Side-chain changes in a minibinder against TauB

The site on TauB, the taurine import ATP-binding protein from the Terrabacteria group, poses a problem of mixed chemistry. Its helices and loops present leucine, isoleucine and phenylalanine side chains among arginines and glutamates, so a binder must cover greasy surface without stranding charged groups away from water.

The target sequence, which may be one domain of the protein, is: MKIVVSHATKEIHGIKVLKDVSMALESGSVYGFLGRNGSGKTMMMRALCGFISLTEGSIEMDGSRLGSGEDFPRNLGMLLETPVFLPERTGYENLRLLAAIRGEAAGDDIRKALEQVGLDRGDRRKVGKYSLGMRQRLGIACAIMEGPELLILDEPFNGLDEGGCKMLRELIVRYRKEGCLIVLACHDREELEFLSDTIYRVDSGSFTLM

The starting design, a 63-residue minibinder, is: SRLGELFDEAMDKLDRSPGIPEAERREIRFELLEIFFGEDPGAQTEEEQARKLREIIEEIASR

Computed backbone of the complex, before any changes:
Amino acid sequence: MKIVVSHATKEIHGIKVLKDVSMALESGSVYGFLGRNGSGKTMMMRALCGFISLTEGSIEMDGSRLGSGEDFPRNLGMLLETPVFLPERTGYENLRLLAAIRGEAAGDDIRKALEQVGLDRGDRRKVGKYSLGMRQRLGIACAIMEGPELLILDEPFNGLDEGGCKMLRELIVRYRKEGCLIVLACHDREELEFLSDTIYRVDSGSFTLM
Amino acid sequence: SRLGELFDEAMDKLDRSPGIPEAERREIRFELLEIFFGEDPGAQTEEEQARKLREIIEEIASR
């Protein structure tokens, strides 16, 4: 997979939240976004997921312009914020609903994703009884359950204990080796430098290579 | 919960509506995903999410 962002600009209420952003992203690499909250990281990630219409410029994926008859990038996994799961359903039942909406995952893929994040795939507890760390793990499982070719992770370490952070680092390394294109935003500079092949510094809507 | 029942209803009605073109089905699926993954899903109240779901259900039924 190859993603080309060309002069991407997004203006909201007269303010440019993305300012003439250009980048090229390729499968098998981790691209880190380093910047403060409100710098444009999440806006760019939402644009890559197809949730944002650009004011100017374009995003192309394998030569096809995003939004040219498709609502989402194909084979996308995303964690933009911890999803608001249905508290009266199990983790499995929540993931099954989200997979049904996308139309892409089977039940065995969901259970495998739960195991990969260290959740009990047969857990009968409702998500309303999950700790913050368990809900974050469930969000990561949601992002990976369909075997993504593009994985977009915004602050995925939030809410994880040391064991969860180790699991996530190992998962990111594995998905990169398997050819996944990974976009990662993290406040911890050391984590981002360890995991990323390329880092963009993000400031006031501008993205520059470090 | 009521929100979960509304999601189930929306998916059932979409599956039972063979006359909806594939492009429109993708738009409806996008609207459903926006409730979970849109621009700050945690800021929405359950009542607001339920309202959006009922609107989607009515949209499906009107086709």

All structures and outcomes here are computed, with each verdict resting on a modelled interface and not on an experiment. Each design makes one change to the best design so far and is compared with it.

What does E34A, in the binder's second helix, do?

Prediction: It is predicted to diminish binding greatly. Binder Glu34 rests against target Phe51, and with alanine there the binder has no reliable placement. Glutamate's methylene groups may provide a surface for the ring that alanine is too short to supply.

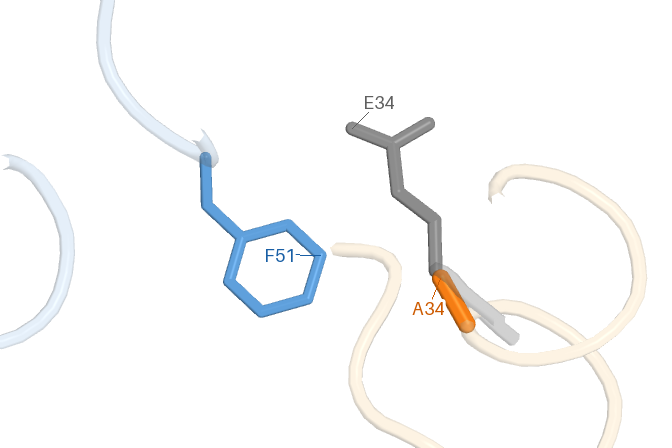
E34A is shown beside target Phe51, with the old side chain gray, the new one orange and target residues blue. The close-ups each come from a single predicted structure, whose polar contacts are dashed; some don't hold up in repeat predictions, and the text doesn't count them.

How does G4D, in the first helix, fare?

Prediction: The calculation strongly disfavors it. The backbone of binder Gly4 hydrogen-bonds to target Arg89, while the variant yields no dependable complex. Aspartate might seem a natural partner for arginine, but such a close backbone approach probably leaves little room for a side chain.

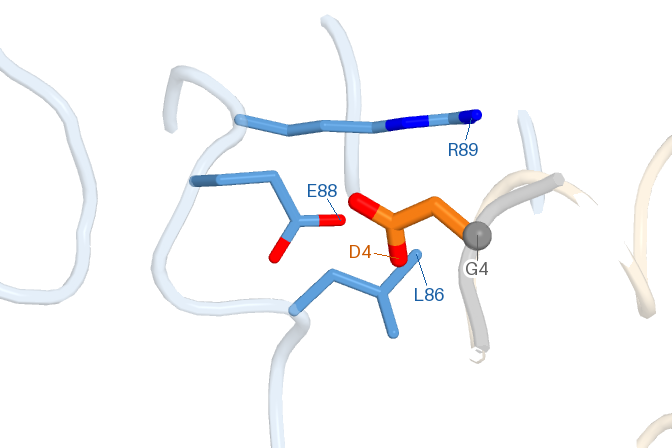
G4D is shown with target Leu86, Glu88 and Arg89.

What follows from F37M, in the second helix?

Prediction: This design is predicted to bind far worse. Binder Phe37 lies against target Phe51, Met78 and Pro83, and the methionine version cannot be placed with confidence. In this sequence, the rigid ring may help seat the end of the helix.

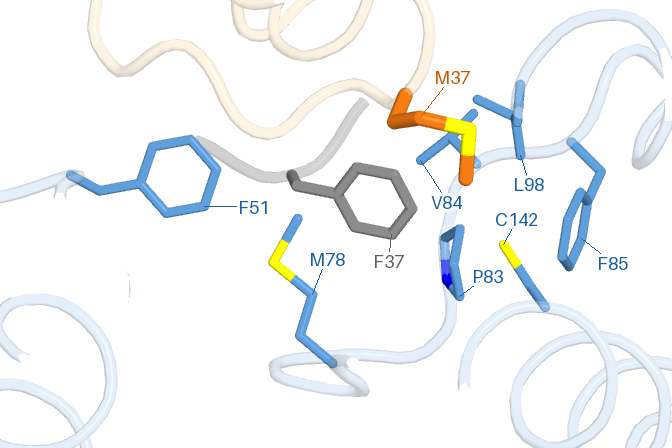
F37M appears among target residues including Phe51, Met78 and Pro83.

How does the design respond when F36Y adds a hydroxyl in the second helix?

Prediction: The change is predicted to be very damaging. Binder Phe36 nestles among target Val84, Leu86, Leu97 and Leu98, whereas tyrosine leaves the binding mode uncertain. A likely reason is that this nonpolar pocket lacks the room or a hydrogen-bond partner for a hydroxyl.

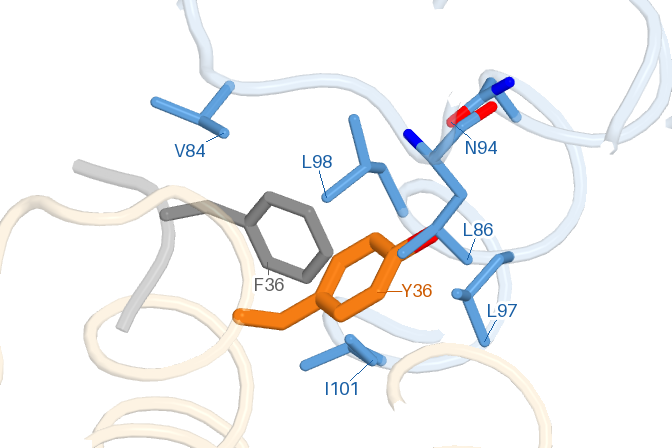
F36Y is shown with target residues including Val84, Leu86, Leu97 and Leu98.

What is the effect of S1N, at the binder's amino terminus?

Prediction: It is predicted to be harmless but no improvement, so the starting design stays. Binder Ser1 touches target Glu88 and makes a backbone hydrogen bond to it. Asparagine keeps the touch without the bond, and binder Leu33 gains contact with target Phe51. The bond therefore seems dispensable.

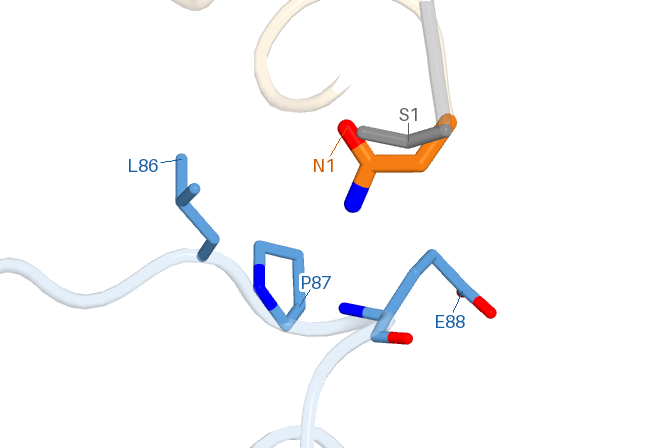
S1N is drawn with target Leu86, Pro87 and Glu88.

What happens when F36L trades the ring for a branched side chain?

Prediction: Binding is predicted to be much worse. The fit of binder Phe36 against the target's valine and leucines gives way to an uncertain placement. Leucine is also hydrophobic, which suggests that the pocket selects for size and shape as well.

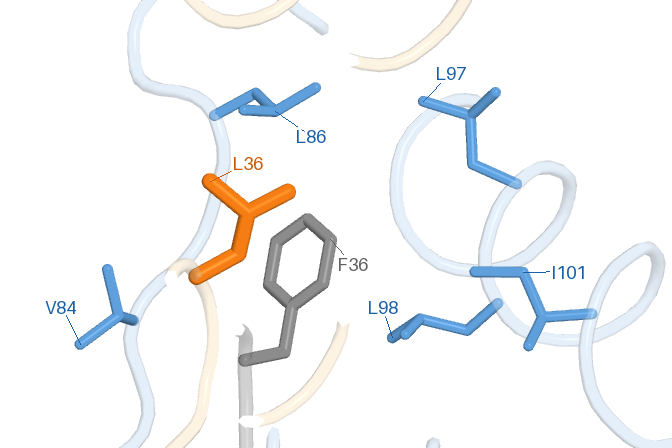
F36L is shown with target Val84, Leu86, Leu97, Leu98 and Ile101.

How does F30W, in the second helix, compare?

Prediction: It is predicted to boost binding, and this becomes the best design so far. Binder Phe30 contacts target Gly50, Phe51, Asp71 and Phe72. Tryptophan keeps both phenylalanines, reaches target Leu76 and hydrogen-bonds to the backbone of target Cys49. The indole plausibly suits this spot because it combines a broad aromatic face with an NH donor, which phenylalanine lacks.

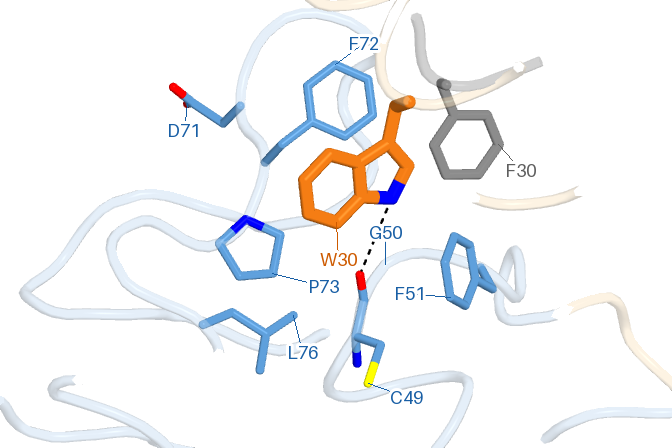
F30W appears with target residues including Cys49, Phe51, Phe72 and Leu76.

With binder Trp30 in place, what does M11V do in the first helix?

Prediction: The calculation strongly favors it, and it is carried forward. Methionine and valine both touch target Ala100 and Ile101, so the local contacts do not explain the gain. Elsewhere, binder Arg29 gains target Arg102, and binder Phe36 exchanges target Val84 for Pro83 and Phe85. Binder Phe7 loses target Leu86, and binder Phe37 loses a backbone hydrogen bond to target Arg46. The compact valine may let the helices settle differently.

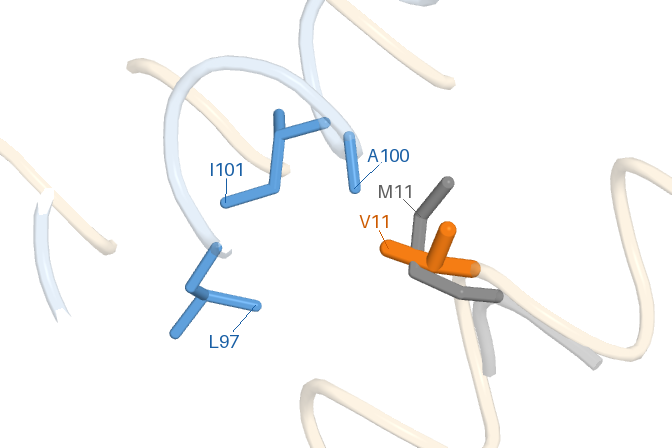
M11V is shown with target Leu97, Ala100 and Ile101.

What comes of D8T, also in the first helix?

Prediction: It is predicted to be very harmful. The salt bridge from binder Asp8 to target Arg89 becomes a hydrogen bond from threonine, and binder Phe36 loses contact with target Ile101. A neutral hydroxyl is apparently a poor substitute for a negative charge beside this arginine.

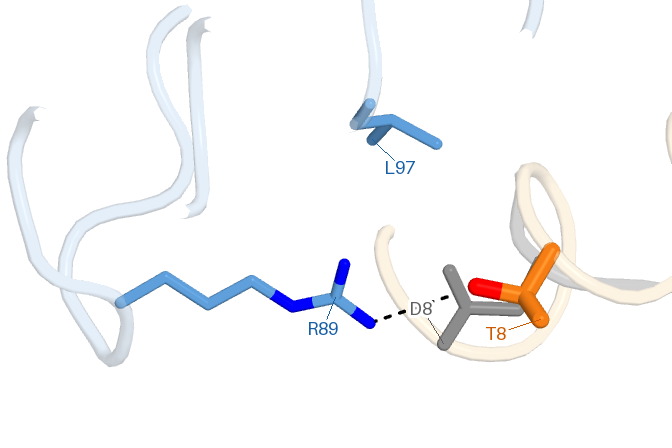
D8T is drawn with target Arg89 and Leu97.

How does F37M fare in a binder that carries Trp30 and Val11?

Prediction: Here it is predicted to be advantageous, and it joins the best design so far. Binder Phe37 touches target Met78, Pro83 and Leu98, of which methionine keeps only Met78. Binder Trp30 gains target Cys49 and Gly50 while losing Leu76, and target Ile101 gains binder Arg29 while losing Leu32 and Leu33. These exchanges offer no simple explanation, though a flexible side chain may suit the adjusted interface. The same change is strongly disfavored in the starting design, so its effect depends on F30W, M11V or both.

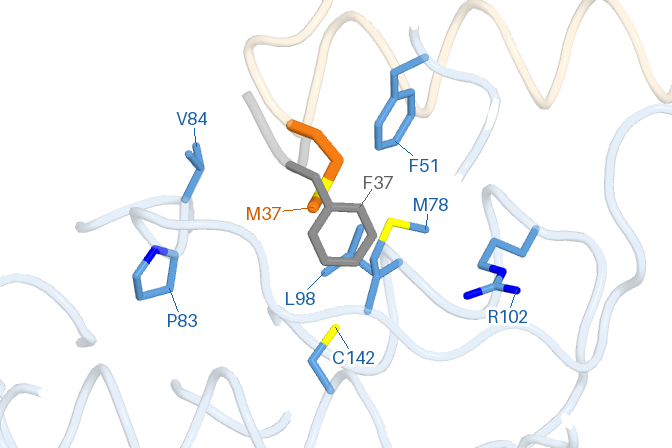
F37M is shown with target residues including Met78, Pro83 and Leu98.

What happens when S1K puts a positive side chain at the terminus?

Prediction: It is predicted to be tolerated, with about the same standing, and is not carried forward. Binder Ser1 touches target Glu88, while lysine finds no lasting partner despite its complementary charge. The chain end probably contributes little.

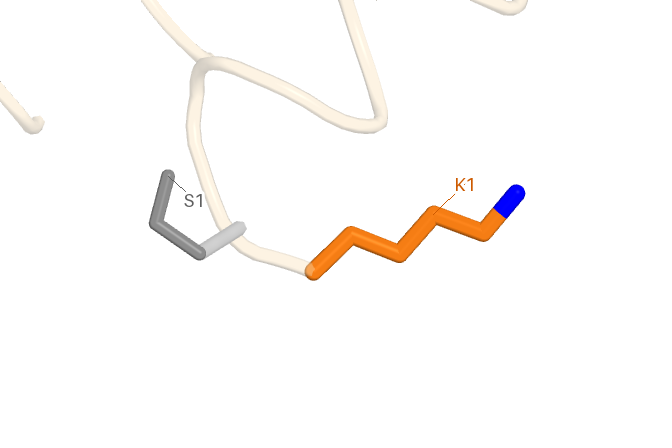
S1K is shown with no target residue near enough to draw.

What does F36V do in the second helix?

Prediction: It is predicted to diminish binding sharply. Binder Phe36 now sits among target Phe85, Leu86, Leu97, Leu98 and Ile101, and with valine no trustworthy arrangement emerges. Valine probably underfills the pocket, in keeping with the demand for a close fit suggested by leucine and tyrosine.

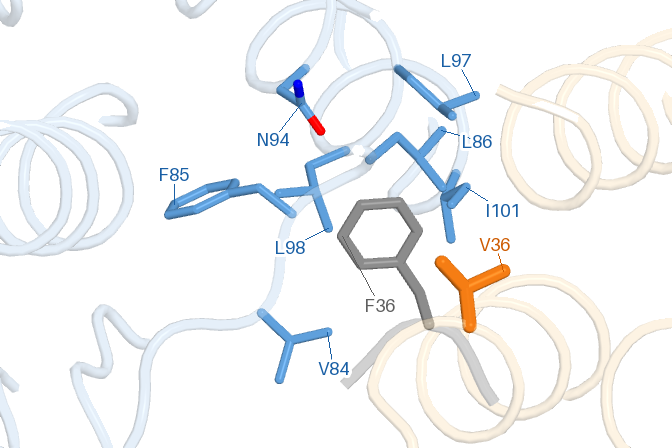
F36V appears with target residues including Phe85, Leu86, Leu97, Leu98 and Ile101.

How does L32V, one turn earlier in that helix, turn out?

Prediction: This design is predicted to bind much worse. Binder Leu32 only grazes target Ile101, so its contacts do not explain why the variant cannot be placed reliably. Leucine may support the binder's own fold, and valine is both shorter and less suited to a helix.

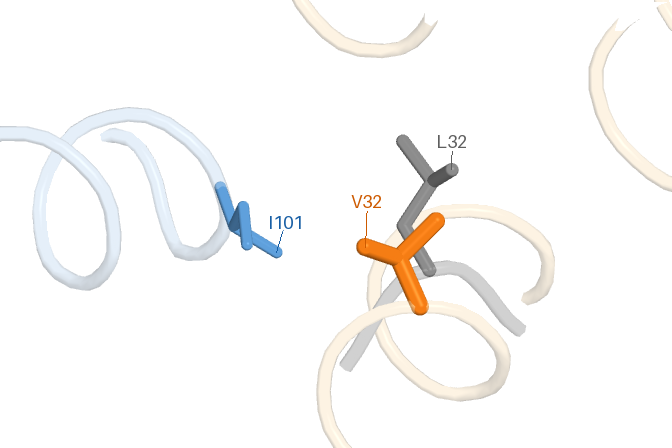
L32V is shown beside target Ile101.

What results when G4F puts a ring in the first helix?

Prediction: The calculation disfavors it heavily. Binder Gly4 makes its backbone hydrogen bond to target Arg89, but the phenylalanine variant has no convincing bound position. That a small acid and a large hydrophobe fare alike points to a lack of space.

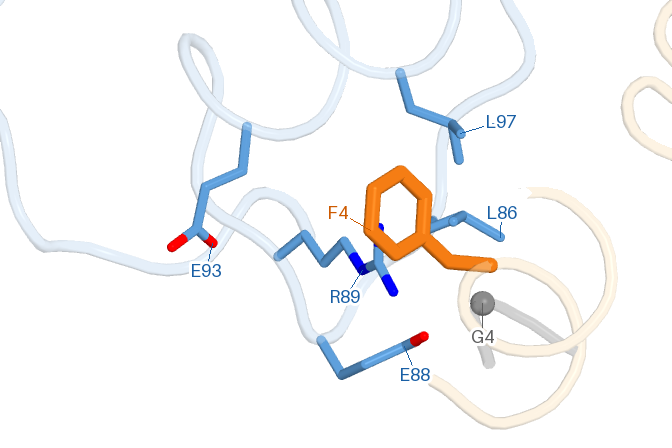
G4F is drawn with target Leu86, Glu88, Arg89, Glu93 and Leu97.

What is the effect of L32E, which adds a charge to the second helix?

Prediction: It is predicted to be highly damaging. The light contact of binder Leu32 with target Ile101 again explains little, and the variant's placement is uncertain. Glutamate forms helices readily, so the loss of leucine's nonpolar bulk is the likelier cause shared with L32V.

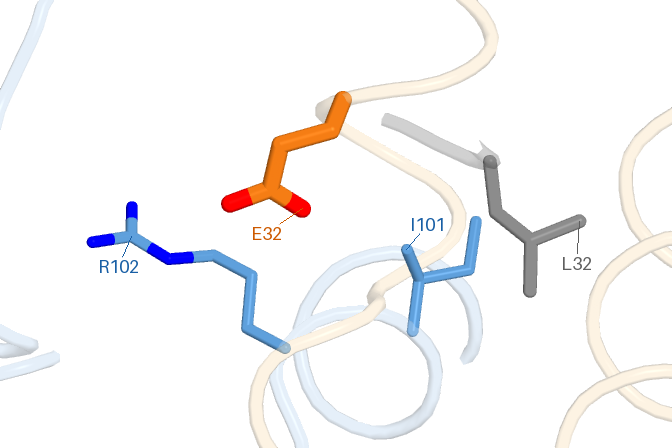
L32E is shown with target Ile101 and Arg102.

The best design overall combines F30W, M11V and F37M. Its interface is modelled with confidence, and it is predicted to bind far better than the start.

Its sequence is: SRLGELFDEAVDKLDRSPGIPEAERREIRWELLEIFMGEDPGAQTEEEQARKLREIIEEIASR

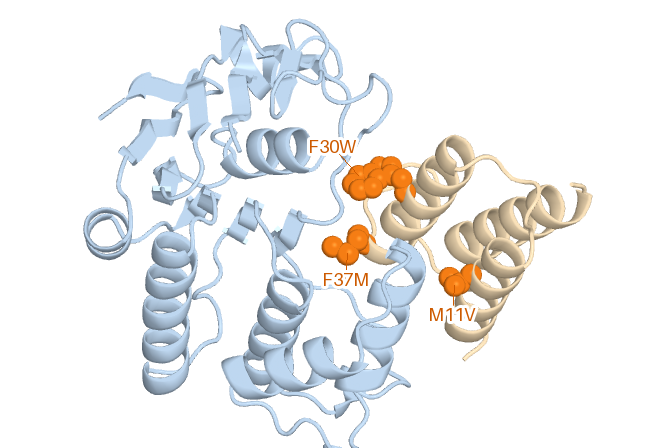
The whole final complex shows the target in pale blue and the binder in pale orange, with the side chains changed by F30W, M11V and F37M as orange spheres.

Against this target, the predictions favor a closely fitted hydrophobic center. Binder Phe36 fills the pocket formed by target Phe85, Leu86, Leu97, Leu98 and Ile101, while binder Phe7 and a compact Val11 cover the target helix around Ile101. Tryptophan at binder position 30 suits the aromatic patch at target Phe51 and Phe72. Methionine at position 37 is favored with Trp30 and Val11 present, but not in the starting sequence.

Around this center, the predictions favor a binder with Gly4 and a negative Asp8 facing target Arg89, Glu34 reaching target Phe51, and leucine retained at position 32. The model also pairs binder Arg26 with target Glu70, binder Glu39 with target Arg46, and binder Arg29 with the target backbone at Ala100 and Ile101, although no design tests these. Binder position 1 accepts serine, asparagine or lysine. The calculations argue against added bulk at 4, loss of the charge at 8, valine or glutamate at 32, trimming 34 to alanine, and a smaller or more polar side chain at 36.